The target is Gar1, an H/ACA RNA-protein complex protein from the TACK group of archaea.

Target sequence: MRKIGRIEKVTRSRNFLVKAEGVIFSDPKDAPILSEDLRMLGIVRDVIGPVDSPYLLVKILVPLDKASEFVGKDVYMPSSKKEWRTLSEKIKREF

Starting nanobody, numbered sequentially along the chain: QVQLQESGGGLVQPGGSLRLSCAASGLTIEFYTMSWYRQAPGKERELVATTAALGASAQYADSVKGRFTISRDNAKNTVSLQMNSLKPEDTAVYYCNLRIYFLERTAEYWGQGTQVTVSS

This is the structural model for those sequences.
């Protein structure tokens, strides 16, 4: 899990706009976006903005009436698909 | 089966210190939000301290900031609450809490509580 950025706002099209921390080296499309408590907040749809100042456009998966509560929060993304699968399977075994 | 077991409560004079501990079994706490709550007689249960699943963030109720410290020991599978400069107002039963928000799964677990009494 790595901190990928911070939610800057909720857009009119029901997305989070996430200000990314640093350069995005691989296509993050369809990657899960998690809160610091491992709550799945959304799925990456696109990367926009300049290469040195990218934003993630993230489809919101939490109830819309709760989405604004996440503005200003740090968000996390798995470092790989394997990491995500491994963590998901571990939590499913425990719960 | 997930279980949380608190320890470390007791009677202490004002200005004293206690360290509470919460041992978890049935899961590894590394990926879960852990919190301490307290409930004084005749009052609603209130959040005291919480530590996030990811990152190093901790948050505290205003009434305990600067006096209480929450810490996590993933190797021992425990969360602790160091309570310094205790006041009579801190008298309560203290509860360990584990909360899960993973995909569509939500769950919450409570310990049995440990009594903290701050009195002359």
């Amino acid at each position: 899990m790595r901190k990928i950025g911070r939610i800057e706002k909720v857009t009119r099209s029901r997305n989070f706009l996430v200000k990314a921390e640093g350069v995005i080296f691989s296509d993050p499309k369809d990657a899960p976006i998690l809160s610091e408590d491992l709550r799945m907040l959304g799925i990456v749809r696109d990367v926009i903005g300049p290469v040195d100042s990218p934003y993630l456009l993230v489809k919101i998966l939490v109830p819309l009436d709760k989405a604004s509560e996440f503005v200003g929060k740090d968000v996390y993304m798995p470092s790989s698909k394997k990491e995500w699968r491994t963590l998901s399977e571990k939590i499913k075994r425990e719960f | 089966q997930v279980q949380l077991q608190e320890s470390g409560g007791g009677l202490v004079q004002p200005g004293g210190s206690l360290r509470l501990s919460c041992a978890a079994s049935g899961l590894t706490i590394e990926f879960y939000t852990m919190s301490w709550y307290r409930q004084a007689p005749g009052k609603e249960r209130e959040l005291v301290a919480t530590t996030a699943a990811l990152g190093a963030s901790a948050q505290y109720a205003d009434s305990v900031k600067g006096r209480f410290t929450i810490s996590r020991d993933n190797a021992k599978n425990t969360v602790s609450l160091q309570m310094n400069s205790l006041k009579p107002e801190d008298t309560a039963v203290y509860y360990c809490n584990l909360r899960i928000y993973f995909l569509e799964r939500t769950a919450e677990y409570w310990g049995q509580g440990t009594q903290v009494t701050v009195s002359s």

All structures and outcomes described here are computed predictions rather than measurements, and real binding may differ.

## Candidate 1: A53→H

In the binder's CDR2, A53 made a backbone hydrogen bond with target E36 and rested against target D37. With A53→H, predicted binding was weaker. The complex had no reliable pose, so it is only a guess that histidine was too bulky here.

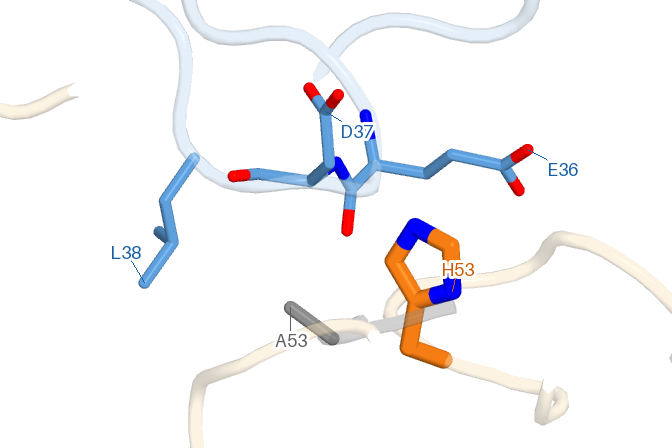
A53→H overlaid on the earlier pose, with the old side chain gray, the new one orange, and target E36, D37 and L38 blue. Each close-up shows one of several predicted models, with close polar atoms joined by dashes; a bond that most other predictions lack is treated as absent in the text.

## Candidate 2: A52→R, T106→R, A107→R

Binder A52 touched target E36, while T106 and A107 in CDR3 had no steady contacts. Changing all three to arginine made predicted affinity far higher, and this became the current lead.

R52 formed salt bridges with target E36 and D37. R107 lay against target F95 and hydrogen-bonded to its backbone, while R106 only grazed it. Matching the acidic loop's charge and holding the chain's end probably both helped.

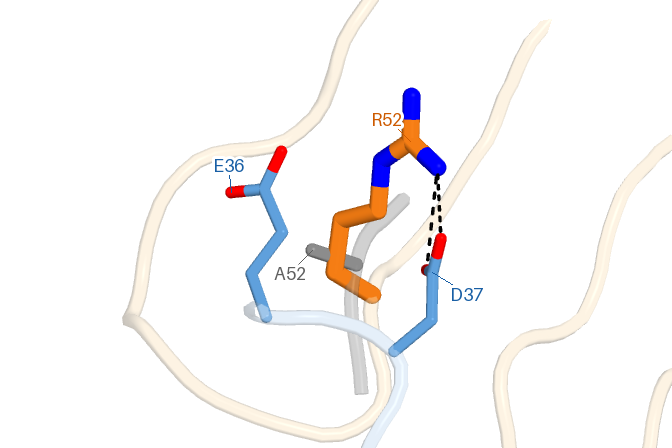
A52→R beside target E36 and D37.

## Candidate 3: Y109→H

Y109 in CDR3 only brushed target E94 and F95. Y109→H gave a better predicted binder and was carried forward. The histidine made no steady contact with Gar1, so the contacts do not explain the gain.

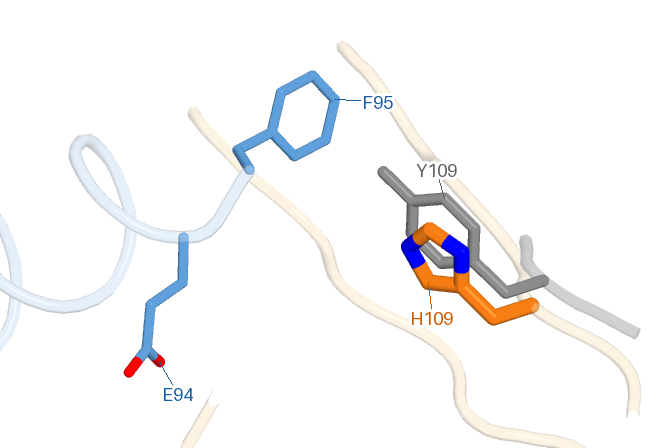
Y109→H with target E94 and F95.

## Candidate 4: Y32→H, Y101→N

Y32 in CDR1 hydrogen-bonded to target K90 and E94 and touched I91, while binder Y101 lay against target D37 and R39. Replacing both tyrosines made the modelled interaction much weaker.

The pose shifted. H32 kept target I91 and E94 but lost K90, and N101 kept only target D37. Losing the aromatic ring at 101 may have mattered, though neither substitution was tested alone.

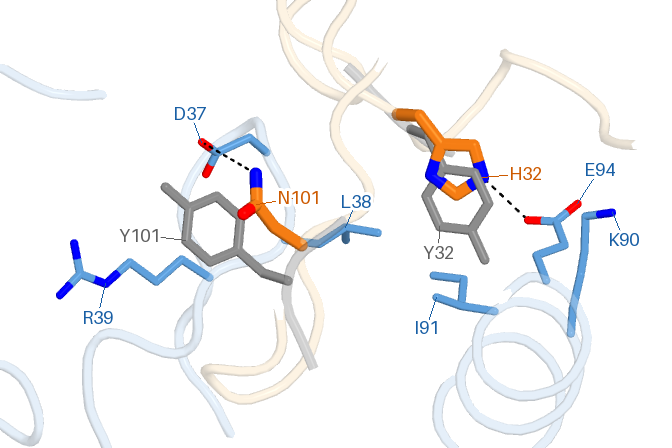
Y32→H and Y101→N among target D37, R39, K90, I91 and E94.

## Candidate 5: L27→M, Y101→R

Binder L27 touched target E94, and Y101 spanned target D37 and R39. Predicted binding fell sharply with this pair of substitutions.

M27 preserved the leucine's contact, but R101 brought its positive charge close to target R39, and CDR1 lost backbone hydrogen bonds to the target helix. Charge repulsion is a plausible contributor.

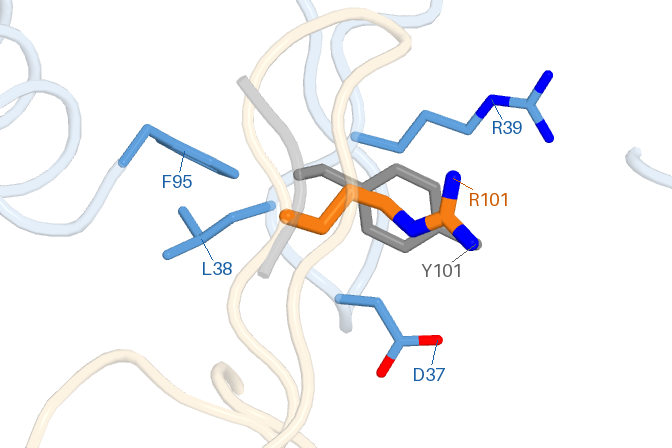
Y101→R near target D37, L38, R39 and F95.

## Candidate 6: T28→S

T28 in CDR1 hydrogen-bonded to target K90 and E94. T28→S, which removes just a methyl group, produced a far poorer predicted binder.

Serine held no steady contact, and binder E30 and Y32 lost their bonds to target K90. The smaller side chain may have left the loop less well seated on the helix.

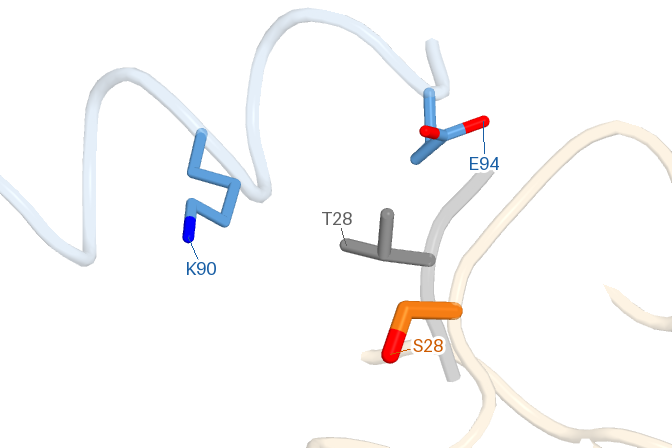
T28→S beside target K90 and E94.

## Candidate 7: T33→K

Binder T33 formed a hydrogen bond with target D37. Predicted affinity was much lower after T33→K.

Lysine touched the aspartate without a hydrogen bond or salt bridge, and CDR1 lost bonds to target K90. Opposite charge was apparently no replacement for a short, well-placed hydroxyl.

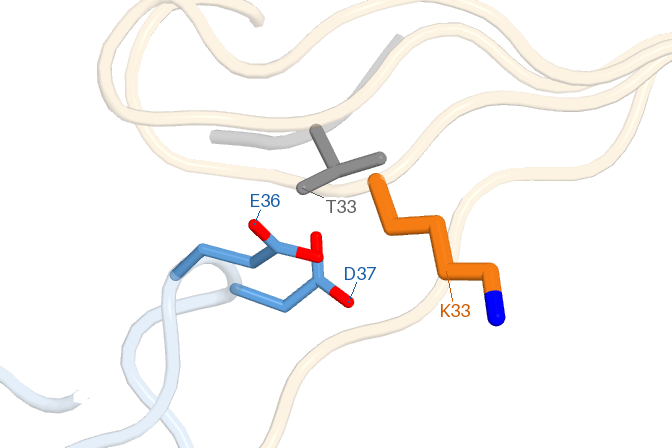
T33→K with target E36 and D37.

## Candidate 8: R107→A

Binder R107 rested on target F95 and bonded to its backbone. Reverting it to alanine greatly weakened the modelled interaction.

A107 still touched target F95, but the hydrogen bond was gone. This single substitution showed that the arginine mattered, probably because it could reach the backbone at the end of the target chain.

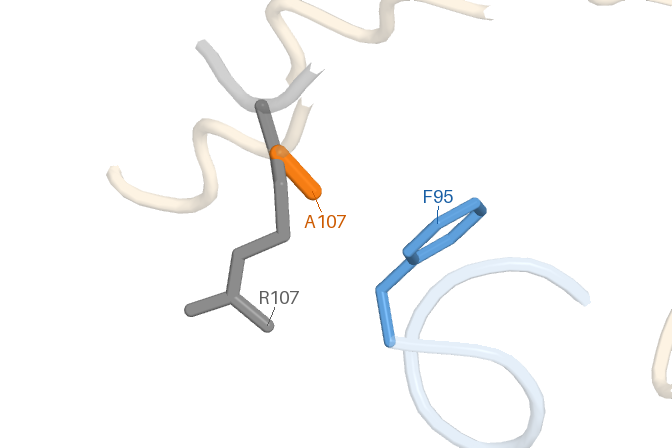
R107→A beside target F95.

## Candidate 9: L54→Y, Y101→R, R106→S

Binder L54 nestled among target M1, E36, L38 and Y76. Y101 touched target D37 and R39, and R106 grazed target F95. Together, the three substitutions left predicted binding far weaker.

Y54 traded a backbone bond with target E36 for one with Y76. R101 gained a salt bridge to target D37 but again sat near the positive R39, while S106 remained peripheral. Either the lost backbone bond or repulsion could have been responsible.

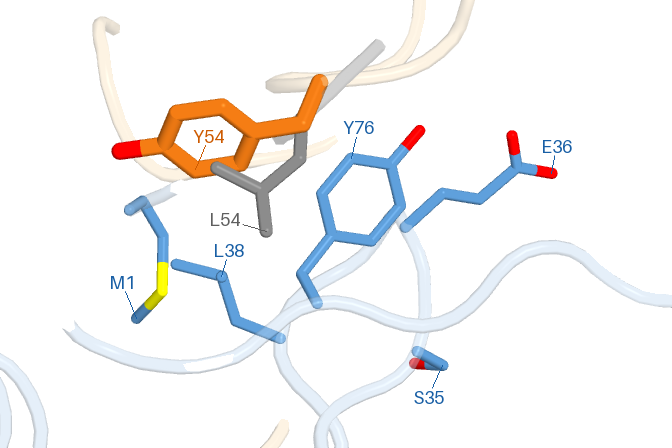
L54→Y among target M1, S35, E36, L38 and Y76.

## Candidate 10: Y32→D, Y101→W

In the current lead, Y32 met target K90, I91 and E94, and Y101 met target D37 and R39. This candidate was a much poorer predicted binder.

No dependable pose emerged, leaving the cause uncertain. Aspartate might have been repelled by target E94, or tryptophan might have been too large.

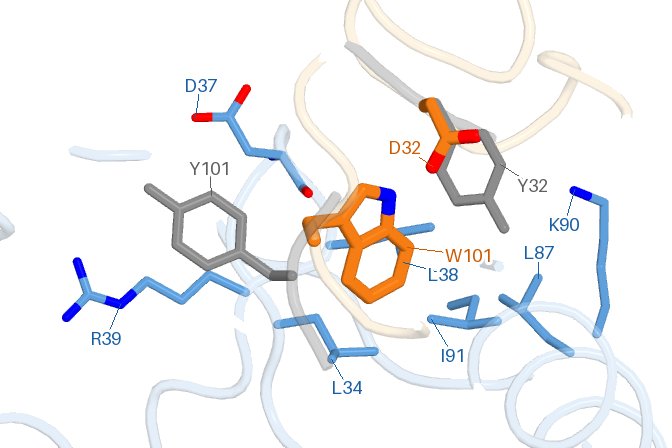
Y32→D and Y101→W overlaid on the earlier pose, near target D37, R39, K90 and I91.

## Candidate 11: F102→E, R107→T

Binder F102 lay against target I91, K92 and F95, and R107 bonded to the target's F95 backbone. With both replaced, predicted affinity dropped steeply.

The binder could not be placed with confidence. Putting a charge on a largely nonpolar patch while removing the arginine's reach probably undermined CDR3's hold.

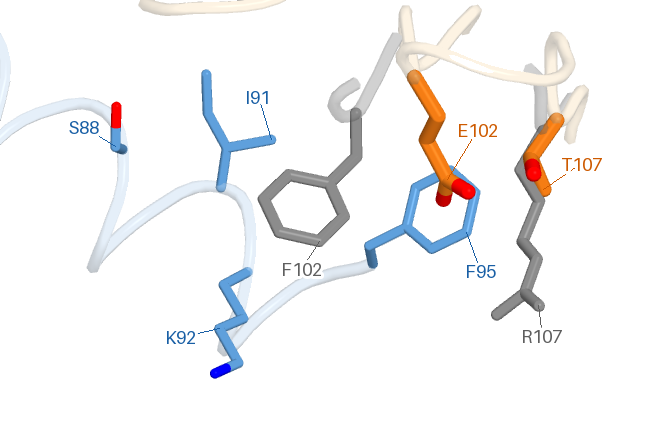
F102→E and R107→T overlaid on the earlier pose, with target S88, I91, K92 and F95.

## Candidate 12: Y32→S, E104→D

Binder Y32 contacted target K90, I91 and E94, whereas E104 in CDR3 had no steady partner. The modelled interaction got stronger with these substitutions, and both joined the current lead.

Neither new residue made a steady contact. CDR1 gave up hydrogen bonds to target K90, but binder F31 settled against target K90 and I91, and binder T28 gained a bond to target E94. A smaller residue at 32 may have let its neighbors fit better, although D104 could also have contributed.

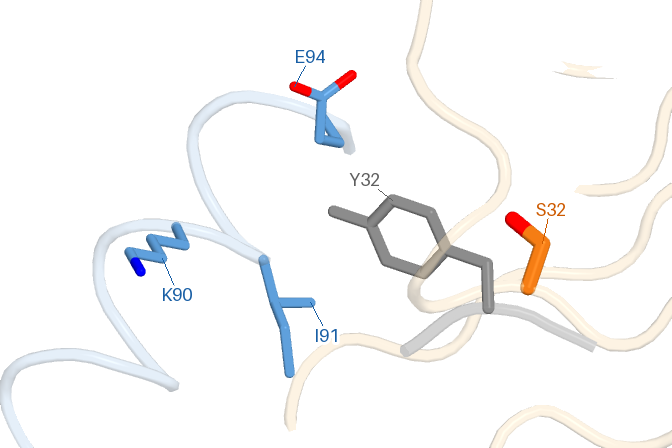
Y32→S near target K90, I91 and E94.

## Candidate 13: R52→I, L54→F

Binder R52 formed a salt bridge with target D37, and L54 sat among target M1, E36, L38 and Y76. Predicted binding was far weaker with isoleucine and phenylalanine in their places.

F54 kept most of the leucine's contacts, but I52 merely touched target E36. Binder T33 and A53 also lost hydrogen bonds, suggesting a loosened polar network around the acidic loop.

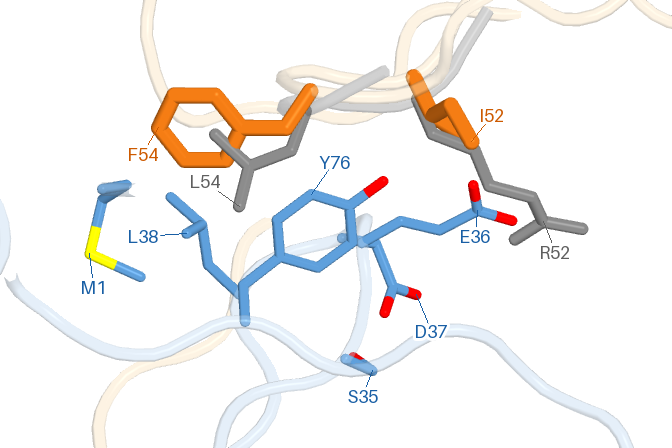
R52→I and L54→F with target M1, E36, D37, L38 and Y76.

## Candidate 14: T28→Y, R106→L

Binder T28 held target E94 through backbone and side-chain hydrogen bonds, while R106 skimmed target F95. Predicted affinity was about the same after both were replaced, so the current lead stayed.

Y28 kept the backbone bond and packing against target E94, and L106 remained marginal. The threonine's hydroxyl therefore seemed dispensable.

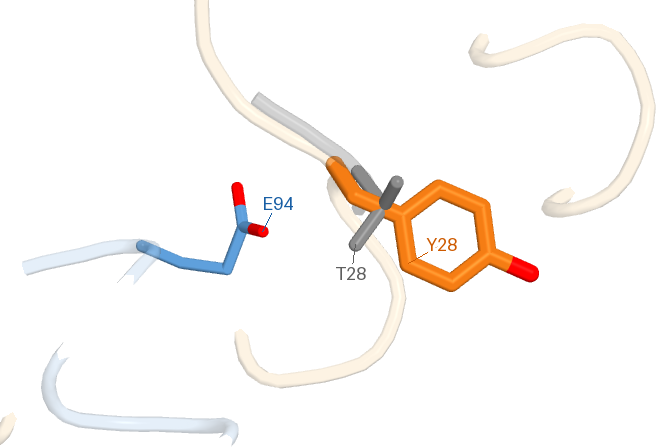
T28→Y beside target E94.

## Candidate 15: R52→Y, A53→P, F102→Y

Binder R52 and A53 gripped target E36 and D37, while F102 covered target S88, I91, K92 and F95. The triple substitution yielded a far poorer predicted binder.

The nanobody adopted a different pose, with Y52 on target K59 and L61, P53 on target M40 and I43, and Y102 on target W84. Proline cannot donate a backbone hydrogen bond, which, along with the lost salt bridge, may have dislodged CDR2.

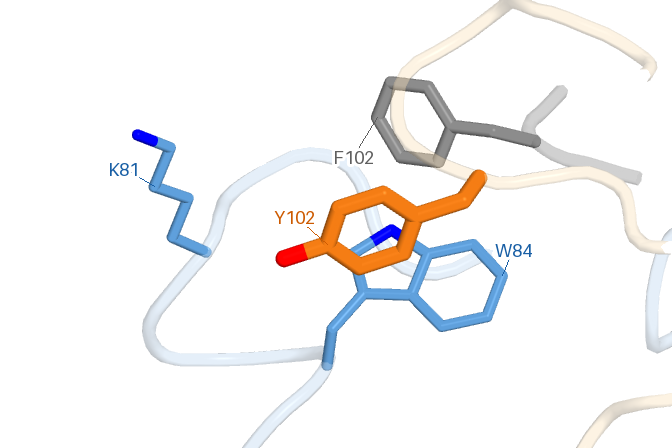
F102→Y near target K81 and W84, with the old binder overlaid on the new pose.

## Candidate 16: Y101→T, R106→K

Binder Y101 rested across target D37 and R39, and R106 lightly touched target F95. Here the modelled interaction got much weaker.

T101 reached only target R39, K106 stayed at the margin, and CDR1 lost contacts with target E94. Every candidate replacing Y101 had fared badly, suggesting that tyrosine suited this spot, though it was never changed alone.

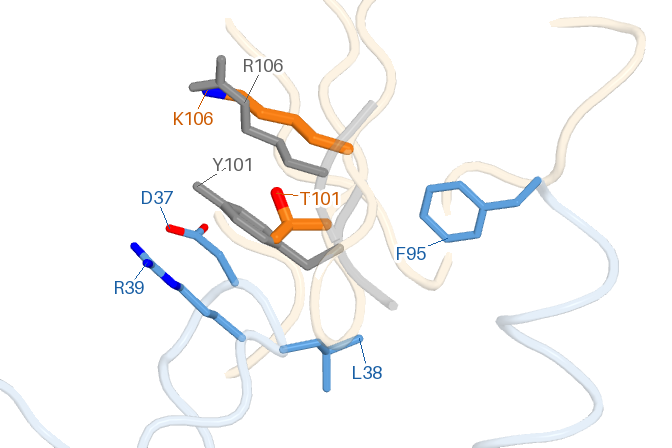
Y101→T and R106→K with target D37, L38, R39 and F95.

## Candidate 17: R52→G, A58→T, F102→Y

Binder R52 paired with target D37, A58 had no steady contact, and F102 lay along the target helix. Predicted affinity was lower with these three substitutions.

G52 only brushed the acidic loop, T58 found no partner, and Y102 kept the phenylalanine's contacts except target S88. The missing salt bridge is a likely cause, but the other changes cannot be excluded.

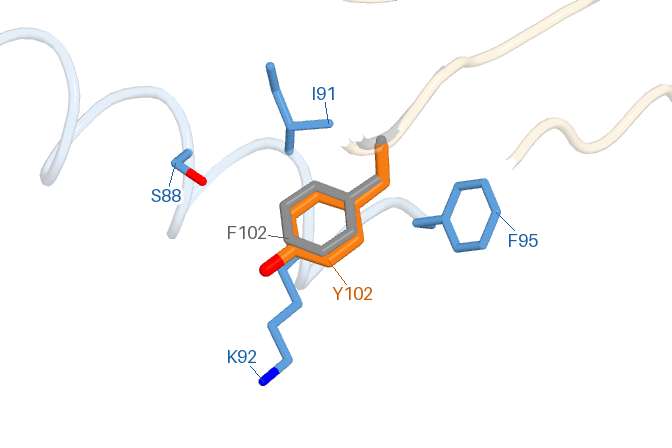
F102→Y against target S88, I91, K92 and F95.

## Candidate 18: T28→K

Binder T28 touched and hydrogen-bonded to target E94. T28→K left predicted binding essentially unchanged and was not adopted.

Like tyrosine, lysine retained the backbone bond and packing with target E94. Serine had lost its contacts in an earlier lead, so staying seated on that glutamate seemed more important than any particular side chain.

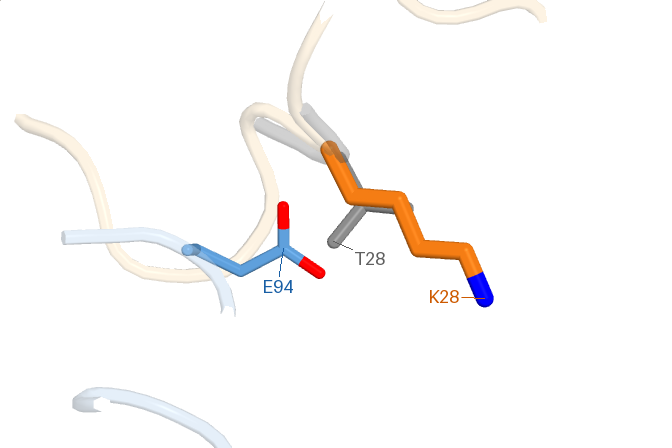
T28→K beside target E94.

## What Gar1 wants from a binder

The best design was candidate 12, a far better predicted binder than the start, with a confidently modelled interface. It carried Y32→S, A52→R, E104→D, T106→R, A107→R and Y109→H.

Final sequence: QVQLQESGGGLVQPGGSLRLSCAASGLTIEFSTMSWYRQAPGKERELVATTRALGASAQYADSVKGRFTISRDNAKNTVSLQMNSLKPEDTAVYYCNLRIYFLDRRREHWGQGTQVTVSS

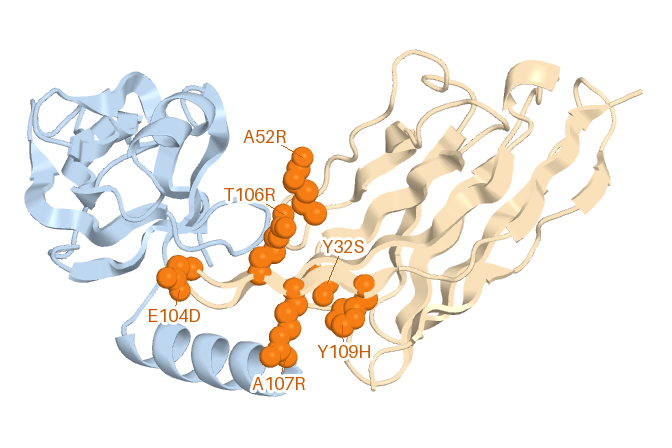
The final complex, with Gar1 pale blue, the binder pale orange, and side chains that differ from the start as orange spheres.

At the target's acidic E36 and D37, the predictions favor a binder with arginine at 52, a short hydrogen-bonding threonine at 33 and a small alanine at 53. Leucine at 54 fits the neighboring nonpolar patch while keeping its backbone bond, and tyrosine at 101 spans target D37 and R39.

Along the target's last helix and terminal F95, they favor phenylalanines at binder positions 31 and 102, arginine at 107, and a residue at 28 that stays on target E94. Serine at 32 and histidine at 109 accompanied predicted gains without steady contacts, and position 106 appears tolerant.

The predictions argue against serine at 28, lysine at 33, histidine or proline at 53, positive charge at 101, negative charge at 102, and removing the arginine at 52 or 107. The evidence is most direct at 28, 33, 53 and 107, where substitutions were tested alone.